Designing a minibinder against an Lrp/AsnC family regulator: a worked exercise

The target is an Lrp/AsnC family transcriptional regulator from Mangrovicoccus, possibly one domain of it. The site poses a mixed chemical problem. Greasy side chains lie beside acidic ones, a basic arginine sits at one side, and the edge of a strand offers backbone groups that can hydrogen-bond. A binder must bury oil against oil, place positive charge near the acids, and leave few polar groups unsatisfied. Every structure and every outcome below was calculated, not measured, and whether any of these designs really binds is unknown.

Target sequence: MEFDLIDRKIVARLMADATIPVGRLAAEVGLSQTPCWKRVQKLKARGVIRAHVAVVDPEAMGFALTVFATVEAPDASAAWQERFARVVAAVPEVMDAYRLAGPTHYLLRLVVRDIAGFDLAAQAIRDALPVRAIIAQFATERVKQASVLPIDTSRH

The starting binder has 64 residues, forming two helices joined by a short loop.

Starting binder sequence: QEFSIEELERKAAIYLRFIKQFEAFFAKGPKSEDMEYYLQSYRAARARYREVKALLARRRAAQQ

Folding the sequences together gives this model.
Amino acid sequence: MEFDLIDRKIVARLMADATIPVGRLAAEVGLSQTPCWKRVQKLKARGVIRAHVAVVDPEAMGFALTVFATVEAPDASAAWQERFARVVAAVPEVMDAYRLAGPTHYLLRLVVRDIAGFDLAAQAIRDALPVRAIIAQFATERVKQASVLPIDTSRH
Amino acid sequence: QEFSIEELERKAAIYLRFIKQFEAFFAKGPKSEDMEYYLQSYRAARARYREVKALLARRRAAQQ
């Protein structure tokens, strides 16, 4: 996708604070309100801006445990991969799921209340999907969390 | 560079919380295909906790 400097500035600013009023955003990027608003709507319609959501501290809500789980598929079949996508979509504790480079490895990030919560989610996956292994690593501390991409807003 | 007393206290609290999570899970008498992995993680967390507690005790003794 092609983005001019103004679009890049809009996206960068909204990644930092999506609650900014359109009038202030417009002034910051050198537009009047209507053209700024139209650019934002176009970015939303194209799927560049996917959502406006609150970022919540999971521990404050009783979700004290983050687990990174590697899932090893028994084979590289397309059928398994399609089933994996459906299964993880149905497990609400799975926040991210990635197919890793190579044929049979996948990475999940789960956010759960405790070990029992992880074990239940892992068992739900095993019940719905043949796996060779699920190998979990328990995060002890979140050292960094970032949601702002380093978009170049200094050049045309 | 060596960790401060405050950093060691924070690390100890983090590992203790994980230890308690595992112990609470084990106390329920669960059956799980992943039990050996949970036990391995628990033993690792306990080992690191002991290391941190030993360092902390040395620093507190040296401070007094």

On the target, the greasy part includes Leu65, Ile115, Phe118, Ile134 and Phe138. The acids are Glu59, Asp114, Asp119 and Glu141, and the base is Arg126. In the starting model, the binder's helix 1 lays Phe18, Phe22 and Phe25 over the greasy part, while its Arg10 pairs with the target's Glu141. The loop and the start of helix 2 reach Asp119 and Arg126. In each trial, replacements are made on the best design so far, called the template. Try to guess each outcome before reading the solution.

Problem. Trial 1 makes three replacements, F25Y + D34Y + Y37S. One adds a hydroxyl to an aromatic ring in helix 1, and two change the character of positions in helix 2. What happens to binding?

Solution. The set is predicted to be tolerated, with no real change, and the template stays as it is. Before, Phe25 packs against the target's Ile115, Ala116 and Asp119, and Asp34 pairs with Arg126 while sitting uncomfortably near Asp119. Tyr37 makes only slight contact. The model does not settle on positions for the three new side chains, so the contacts cannot explain the result.

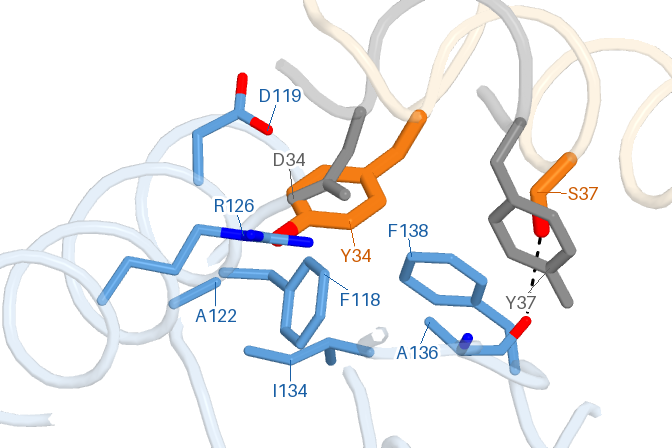
Close-up of D34Y + Y37S, with the old side chains gray, the new ones orange and target residues, including Asp119, Arg126 and Phe138, blue. These views use one predicted model apiece and draw its polar contacts as dashes; the text follows the consensus of the predictions, so the two can differ.

Problem. Trial 2 is R48L, which swaps a long, charged side chain far along helix 2 for a greasy one. Does the target notice?

Solution. Hardly: predicted binding is essentially unchanged, and the template is kept. Neither Arg48 nor Leu48 holds a steady contact with the target. A position this loosely engaged would be expected to matter little to the interface.

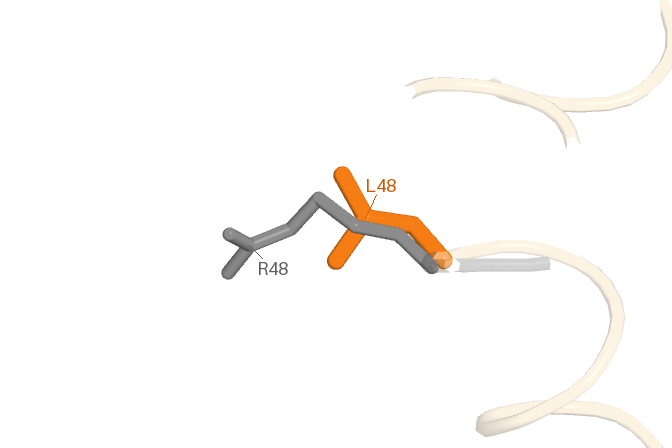
Close-up of R48L, where no target residue is near enough to be drawn.

Problem. Trial 3 is E33P, in the loop between the helices. An acidic side chain gives way to a compact, rigid ring. Is the lost charge affordable?

Solution. Predicted affinity increases, and Pro33 joins the template. Glu33 forms a salt bridge with the target's Arg126. Pro33 gives that up but still packs against the same arginine. Next door, the binder's Asp34 moves away from the target's Asp119 and gains contact with Ile134, including a hydrogen bond to its backbone. Relief of that acid-acid repulsion may be part of the gain.

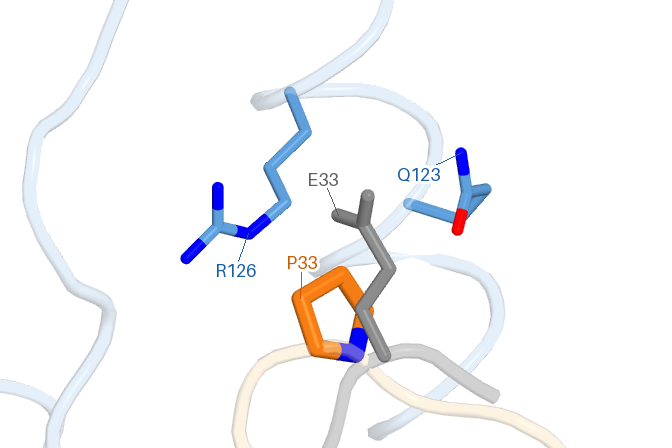
Close-up of E33P beside the target's Gln123 and Arg126.

Problem. Trial 4 returns to the same loop position with P33R, a long, positively charged side chain. Can it do better than proline?

Solution. The replacement is predicted to be damaging, and Pro33 stays in the template. Pro33 rests against the target's Arg126, whereas the model finds no dependable position for Arg33. A plausible reason is that two positive charges repel each other here.

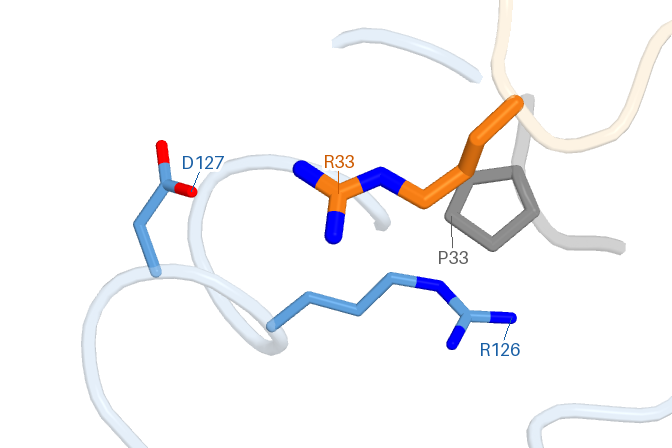
Close-up of P33R near the target's Arg126 and Asp127.

Problem. Trial 5 pairs R17K in helix 1 with S41N in helix 2. The first keeps its positive charge, and the second lengthens a polar side chain. What does the pair do?

Solution. The pair is more likely to bind, by the model, and both replacements enter the template. Arg17 only grazes the target's Glu59, while Lys17 forms a salt bridge with it. Ser41 packs on Phe138; Asn41 keeps that contact, and its side chain adds hydrogen bonds to the backbone of Ala136 and Phe138. The binder's unchanged Lys11 also pairs with Glu141. The new polar contacts may account for the gain, but the trial cannot divide credit between the two.

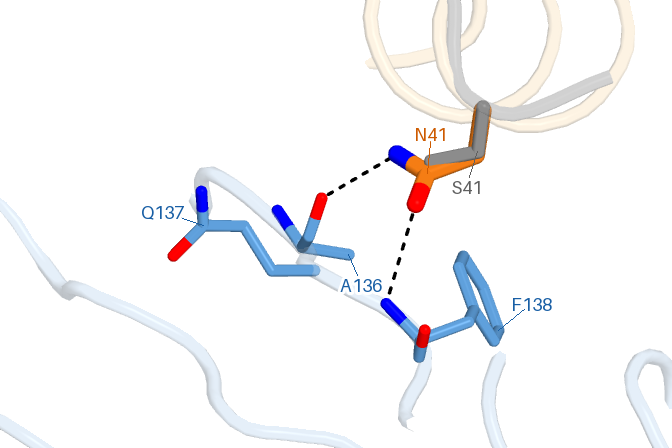
Close-up of S41N beside the target's Ala136, Gln137 and Phe138.

Problem. Trial 6 combines I14L + F18Y in helix 1 with P33T in the loop. The first reshapes a greasy side chain, the second adds a hydroxyl to a ring, and the third removes proline's ring. Is the package an improvement?

Solution. It brings a large predicted loss, and none of it is carried forward. Leu14 keeps Glu141 but loses Thr140. Tyr18 keeps Phe138 and Thr140 but loses Leu65 and Ala139, and Thr33 makes only slight contact where Pro33 packed on Arg126. Lys11 also loses its salt bridge with Glu141. Thinner packing may contribute, though no single replacement can be blamed.

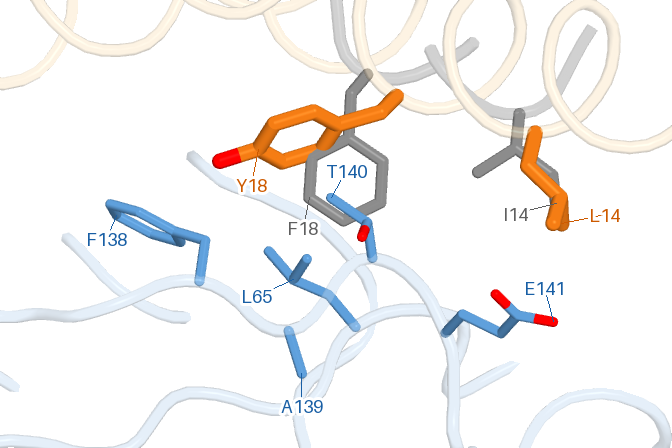
Close-up of F18Y + I14L among the target's Leu65, Phe138, Ala139, Thr140 and Glu141.

Problem. Trial 7 makes three replacements, F18L + D34M + R48L. All end in greasy side chains, and two of them remove a charge. Does this suit the site?

Solution. Predicted binding is stronger, and all three join the template. Leu18 touches less than Phe18 did, keeping only Phe138. Asp34 gives up its salt bridge with Arg126 and its hydrogen bond to the backbone of Ile134, while Met34 packs on Phe118 and Ile134. Leu48 still has no steady contact. Greasy Met34 against greasy neighbours is a reasonable source of gain, but the trial does not isolate it.

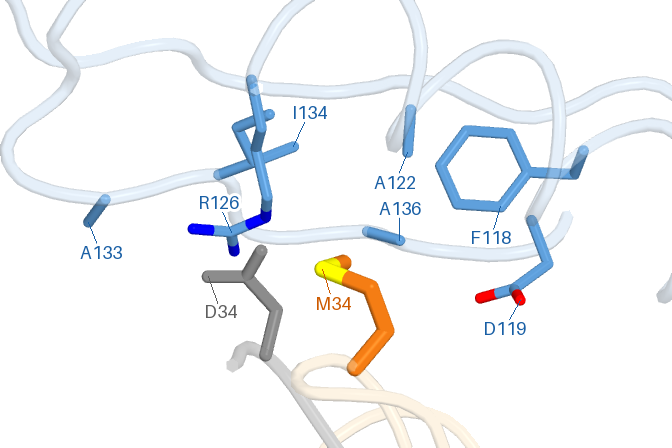
Close-up of D34M beside target residues including Phe118, Arg126 and Ile134.

Problem. Trial 8 tests I14N + Q21K in helix 1 and M34L in helix 2. Two positions become more polar or charged, and one stays greasy with a different shape. Which way does it go?

Solution. The group is less likely to bind, by the model, and the template is unchanged. Asn14 only brushes Thr140 and Glu141, where Ile14 packed on both. Lys21 keeps Leu65 and meets Ala64, but leaves Asp114 and Ile115. Leu34 holds the same two partners as Met34. Weaker packing in helix 1 may explain the drop, with the blame still shared.

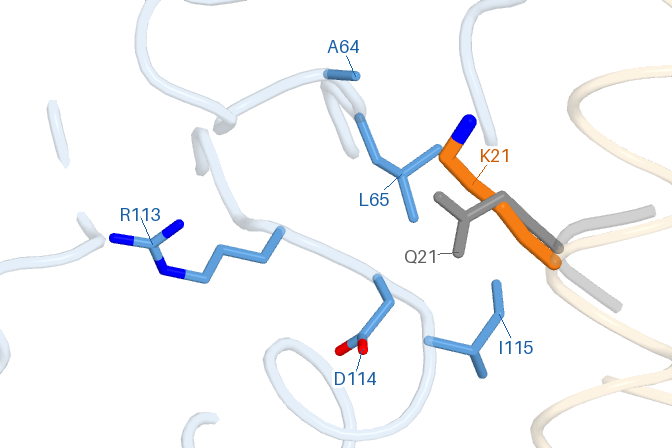
Close-up of Q21K near the target's Ala64, Leu65, Arg113, Asp114 and Ile115.

Problem. Trial 9 is Y37N alone, in helix 2. A large aromatic ring becomes a small amide beside the strand edge. Is the lost bulk a cost?

Solution. No: the replacement is predicted to be advantageous, and Asn37 enters the template. Tyr37 packs on the target's Ile135. Asn37 keeps that contact, adds Ala136, and its side chain hydrogen-bonds to the backbone of Ala136. An amide is well suited to pairing with exposed backbone, which probably helps.

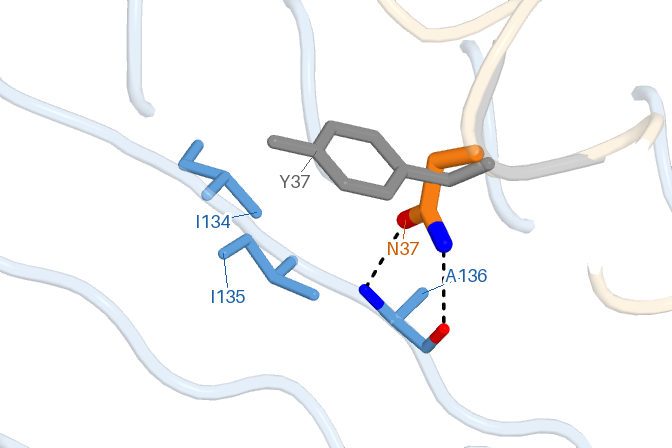
Close-up of Y37N along the target's Ile134, Ile135 and Ala136.

Problem. Trial 10 trims helix 1 with I14G + Y15A and changes a third position there with Q21H. Can a helix lose this much side chain?

Solution. Predicted affinity increases, and all three replacements are carried forward. The contacts do not obviously say why. Gly14 and Ala15 merely graze Thr140, whereas Ile14 and Tyr15 packed on both Thr140 and Glu141. His21 keeps Gln21's packing on Leu65, Asp114 and Ile115 but loses its backbone hydrogen bonds. Elsewhere, Lys17 gains a hydrogen bond to the backbone of Ala64, and Leu18 and Leu48 now reach Thr140. Removing bulk may let the helix settle closer.

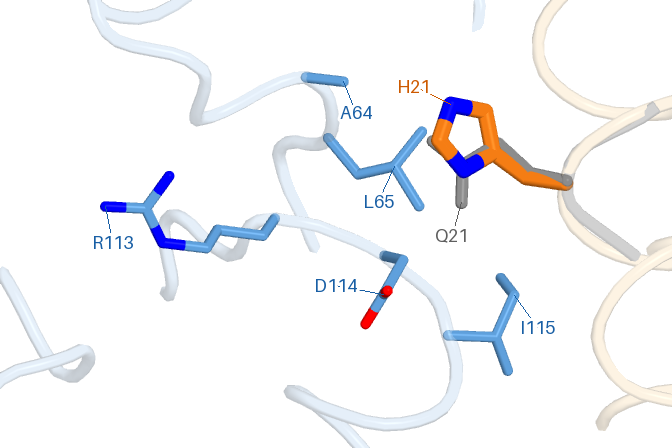
Close-up of Q21H near the target's Ala64, Leu65, Arg113, Asp114 and Ile115.

Problem. Trial 11 changes helix 1 at three places, A15L + K17E + F22Y. One adds greasy bulk, one reverses a charge, and one adds a hydroxyl to a ring. What is the combined effect?

Solution. There is a large predicted loss, and the template stands. Lys17 pairs with the target's Glu59, but Glu17 sets acid against acid, the likeliest source of harm. Leu15 still only grazes Thr140, and Tyr22 keeps Phe22's contacts with Ile115 and Phe138. Asn41 also loses its contacts with Phe138. The three effects remain unseparated.

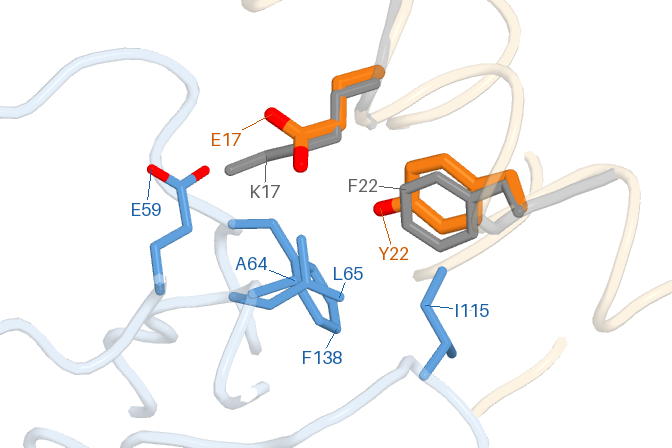
Close-up of F22Y + K17E with the target's Glu59, Ala64, Leu65, Ile115 and Phe138.

Problem. Trial 12 is P33N, putting a polar amide at the loop position. Does it match proline?

Solution. It does, roughly: the replacement is predicted to be tolerated, and Pro33 is retained. Asn33 still packs on the target's Arg126 and adds a hydrogen bond to Gln123. That extra bond may simply offset whatever proline's rigidity provides.

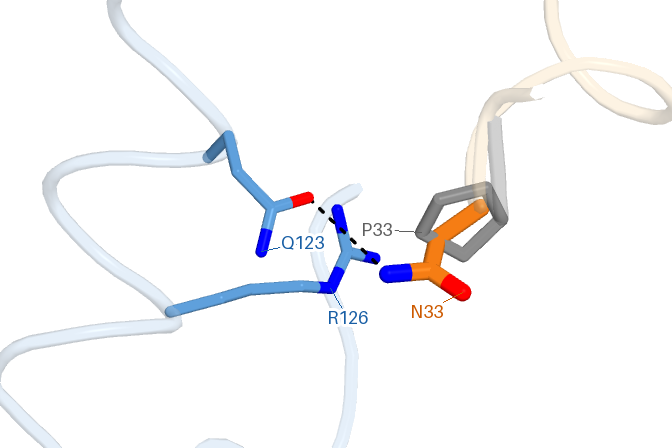
Close-up of P33N beside the target's Gln123 and Arg126.

Problem. Trial 13 is K11V, in helix 1. A long, positive side chain becomes a short, greasy one. Is the charge needed?

Solution. Predicted binding is weaker, and Lys11 remains in the template. Lys11 forms a salt bridge with the target's Glu141, which Val11 can only brush. The binder's Arg10 takes up a salt bridge with that same acid, yet this does not rescue the prediction. Losing the positive charge at position 11 is the simplest explanation.

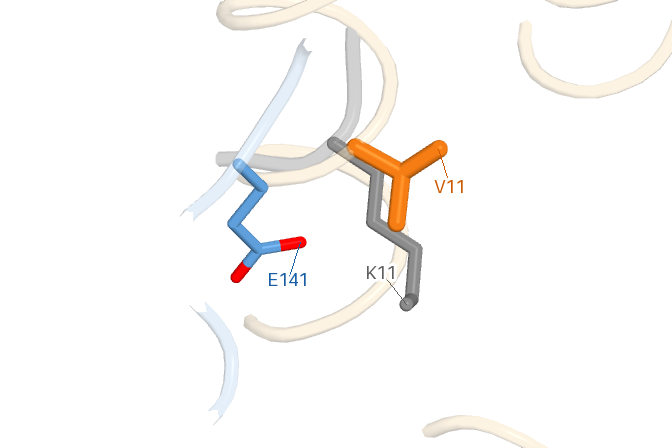
Close-up of K11V at the target's Glu141.

Problem. Trial 14 is K31R, in the loop, trading one positive side chain for another. Does the choice matter?

Solution. Apparently not: predicted binding stays level, and the template keeps Lys31. Lys31 makes slight contact with the target's Asp119, and Arg31 makes none that lasts. With so little at stake in either case, a neutral result is unsurprising.

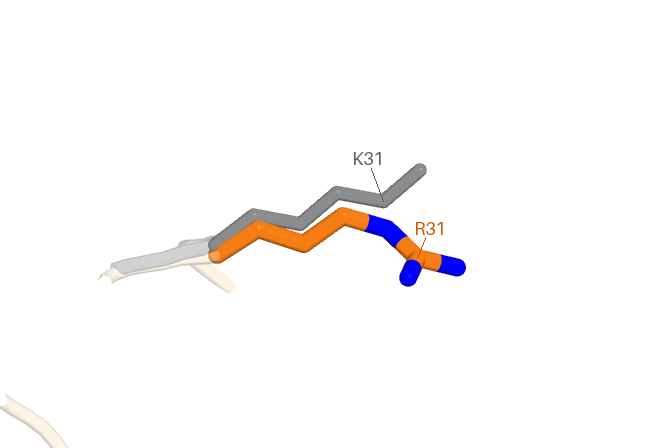
Close-up of K31R, where no target residue is near enough to be drawn.

Problem. Trial 15 is L18F, which puts a phenylalanine back in the middle of helix 1. Does the larger ring now pay its way?

Solution. It is predicted to be strongly damaging, and Leu18 stays. Counting neighbours would mislead here, because Leu18 packs on Phe138 and Thr140, while Phe18 touches those two plus Leu65 and Ala139. Leu48 does lose its contact with Thr140. The ring may be too bulky for this template, but the contacts alone do not prove it.

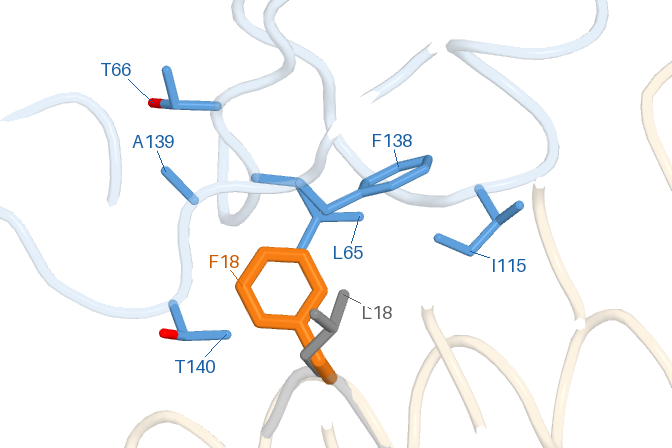
Close-up of L18F among target residues including Leu65, Ile115, Phe138 and Thr140.

Problem. Trial 16 is N37K, which exchanges helix 2's short amide for a long, charged chain. Can lysine take its place?

Solution. The replacement is less likely to bind, by the model, and Asn37 is kept. Lys37 still packs on the target's Ile135 but loses Ala136, both the packing and the hydrogen bond to its backbone. Loss of that bond fits the drop.

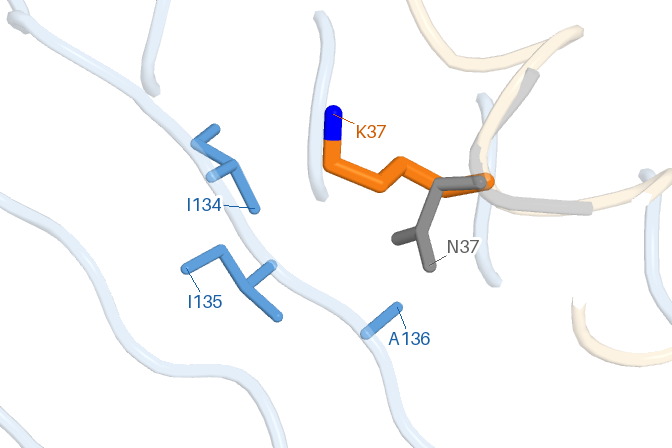
Close-up of N37K along the target's Ile134, Ile135 and Ala136.

That was the last trial. The best design overall is the template left by trial 10, and it is predicted to bind far better than the starting binder.

Final binder sequence: QEFSIEELERKAAGALKLIKHFEAFFAKGPKSPMMENYLQNYRAARALYREVKALLARRRAAQQ

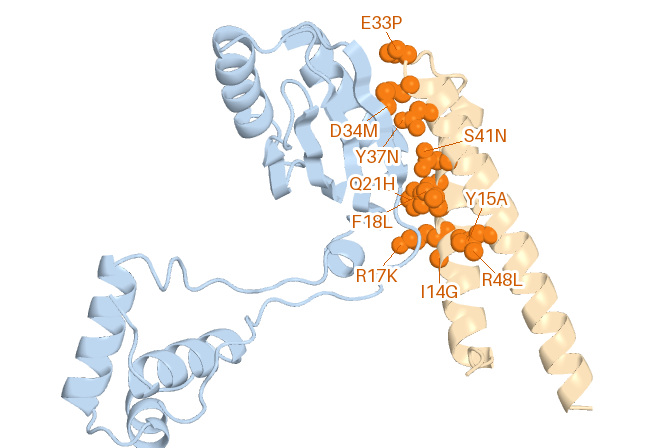
The whole final complex, with the target pale blue, the binder pale orange and the side chains that differ from the start shown as orange spheres.

What does this target want from a binder? The predictions favor positive charge on helix 1 facing the target's acids. Lys11 answers Glu141, and valine there is worse. Lys17 answers Glu59, and the group that put glutamate there fared badly.

The greasy centre favors fitted side chains over the largest ones. At 18, leucine clearly beats phenylalanine in the late template. Phe22 and Phe25 cover Ile115, and there is no evidence that adding a hydroxyl to either helps. Met34 lies on Phe118 and Ile134, though it arrived in a group. Small residues at 14 and 15, with histidine at 21, also came in together, so their separate worth is open.

Along the strand edge, short amides are favored. Asn37 beats both tyrosine and lysine in single replacements, and Asn41, which arrived with Lys17, makes similar backbone hydrogen bonds. Tyr38, never varied, packs on the greasy patch and hydrogen-bonds to Asp119.

In the loop, Pro33 improves on glutamate, asparagine does about as well, and arginine beside Arg126 is best avoided. Position 31 tolerates either positive side chain, and 48 accepted leucine without change when tested alone. Above all, avoid acid facing acid, extra bulk at 18, and the assumption that more contacts mean stronger predicted binding.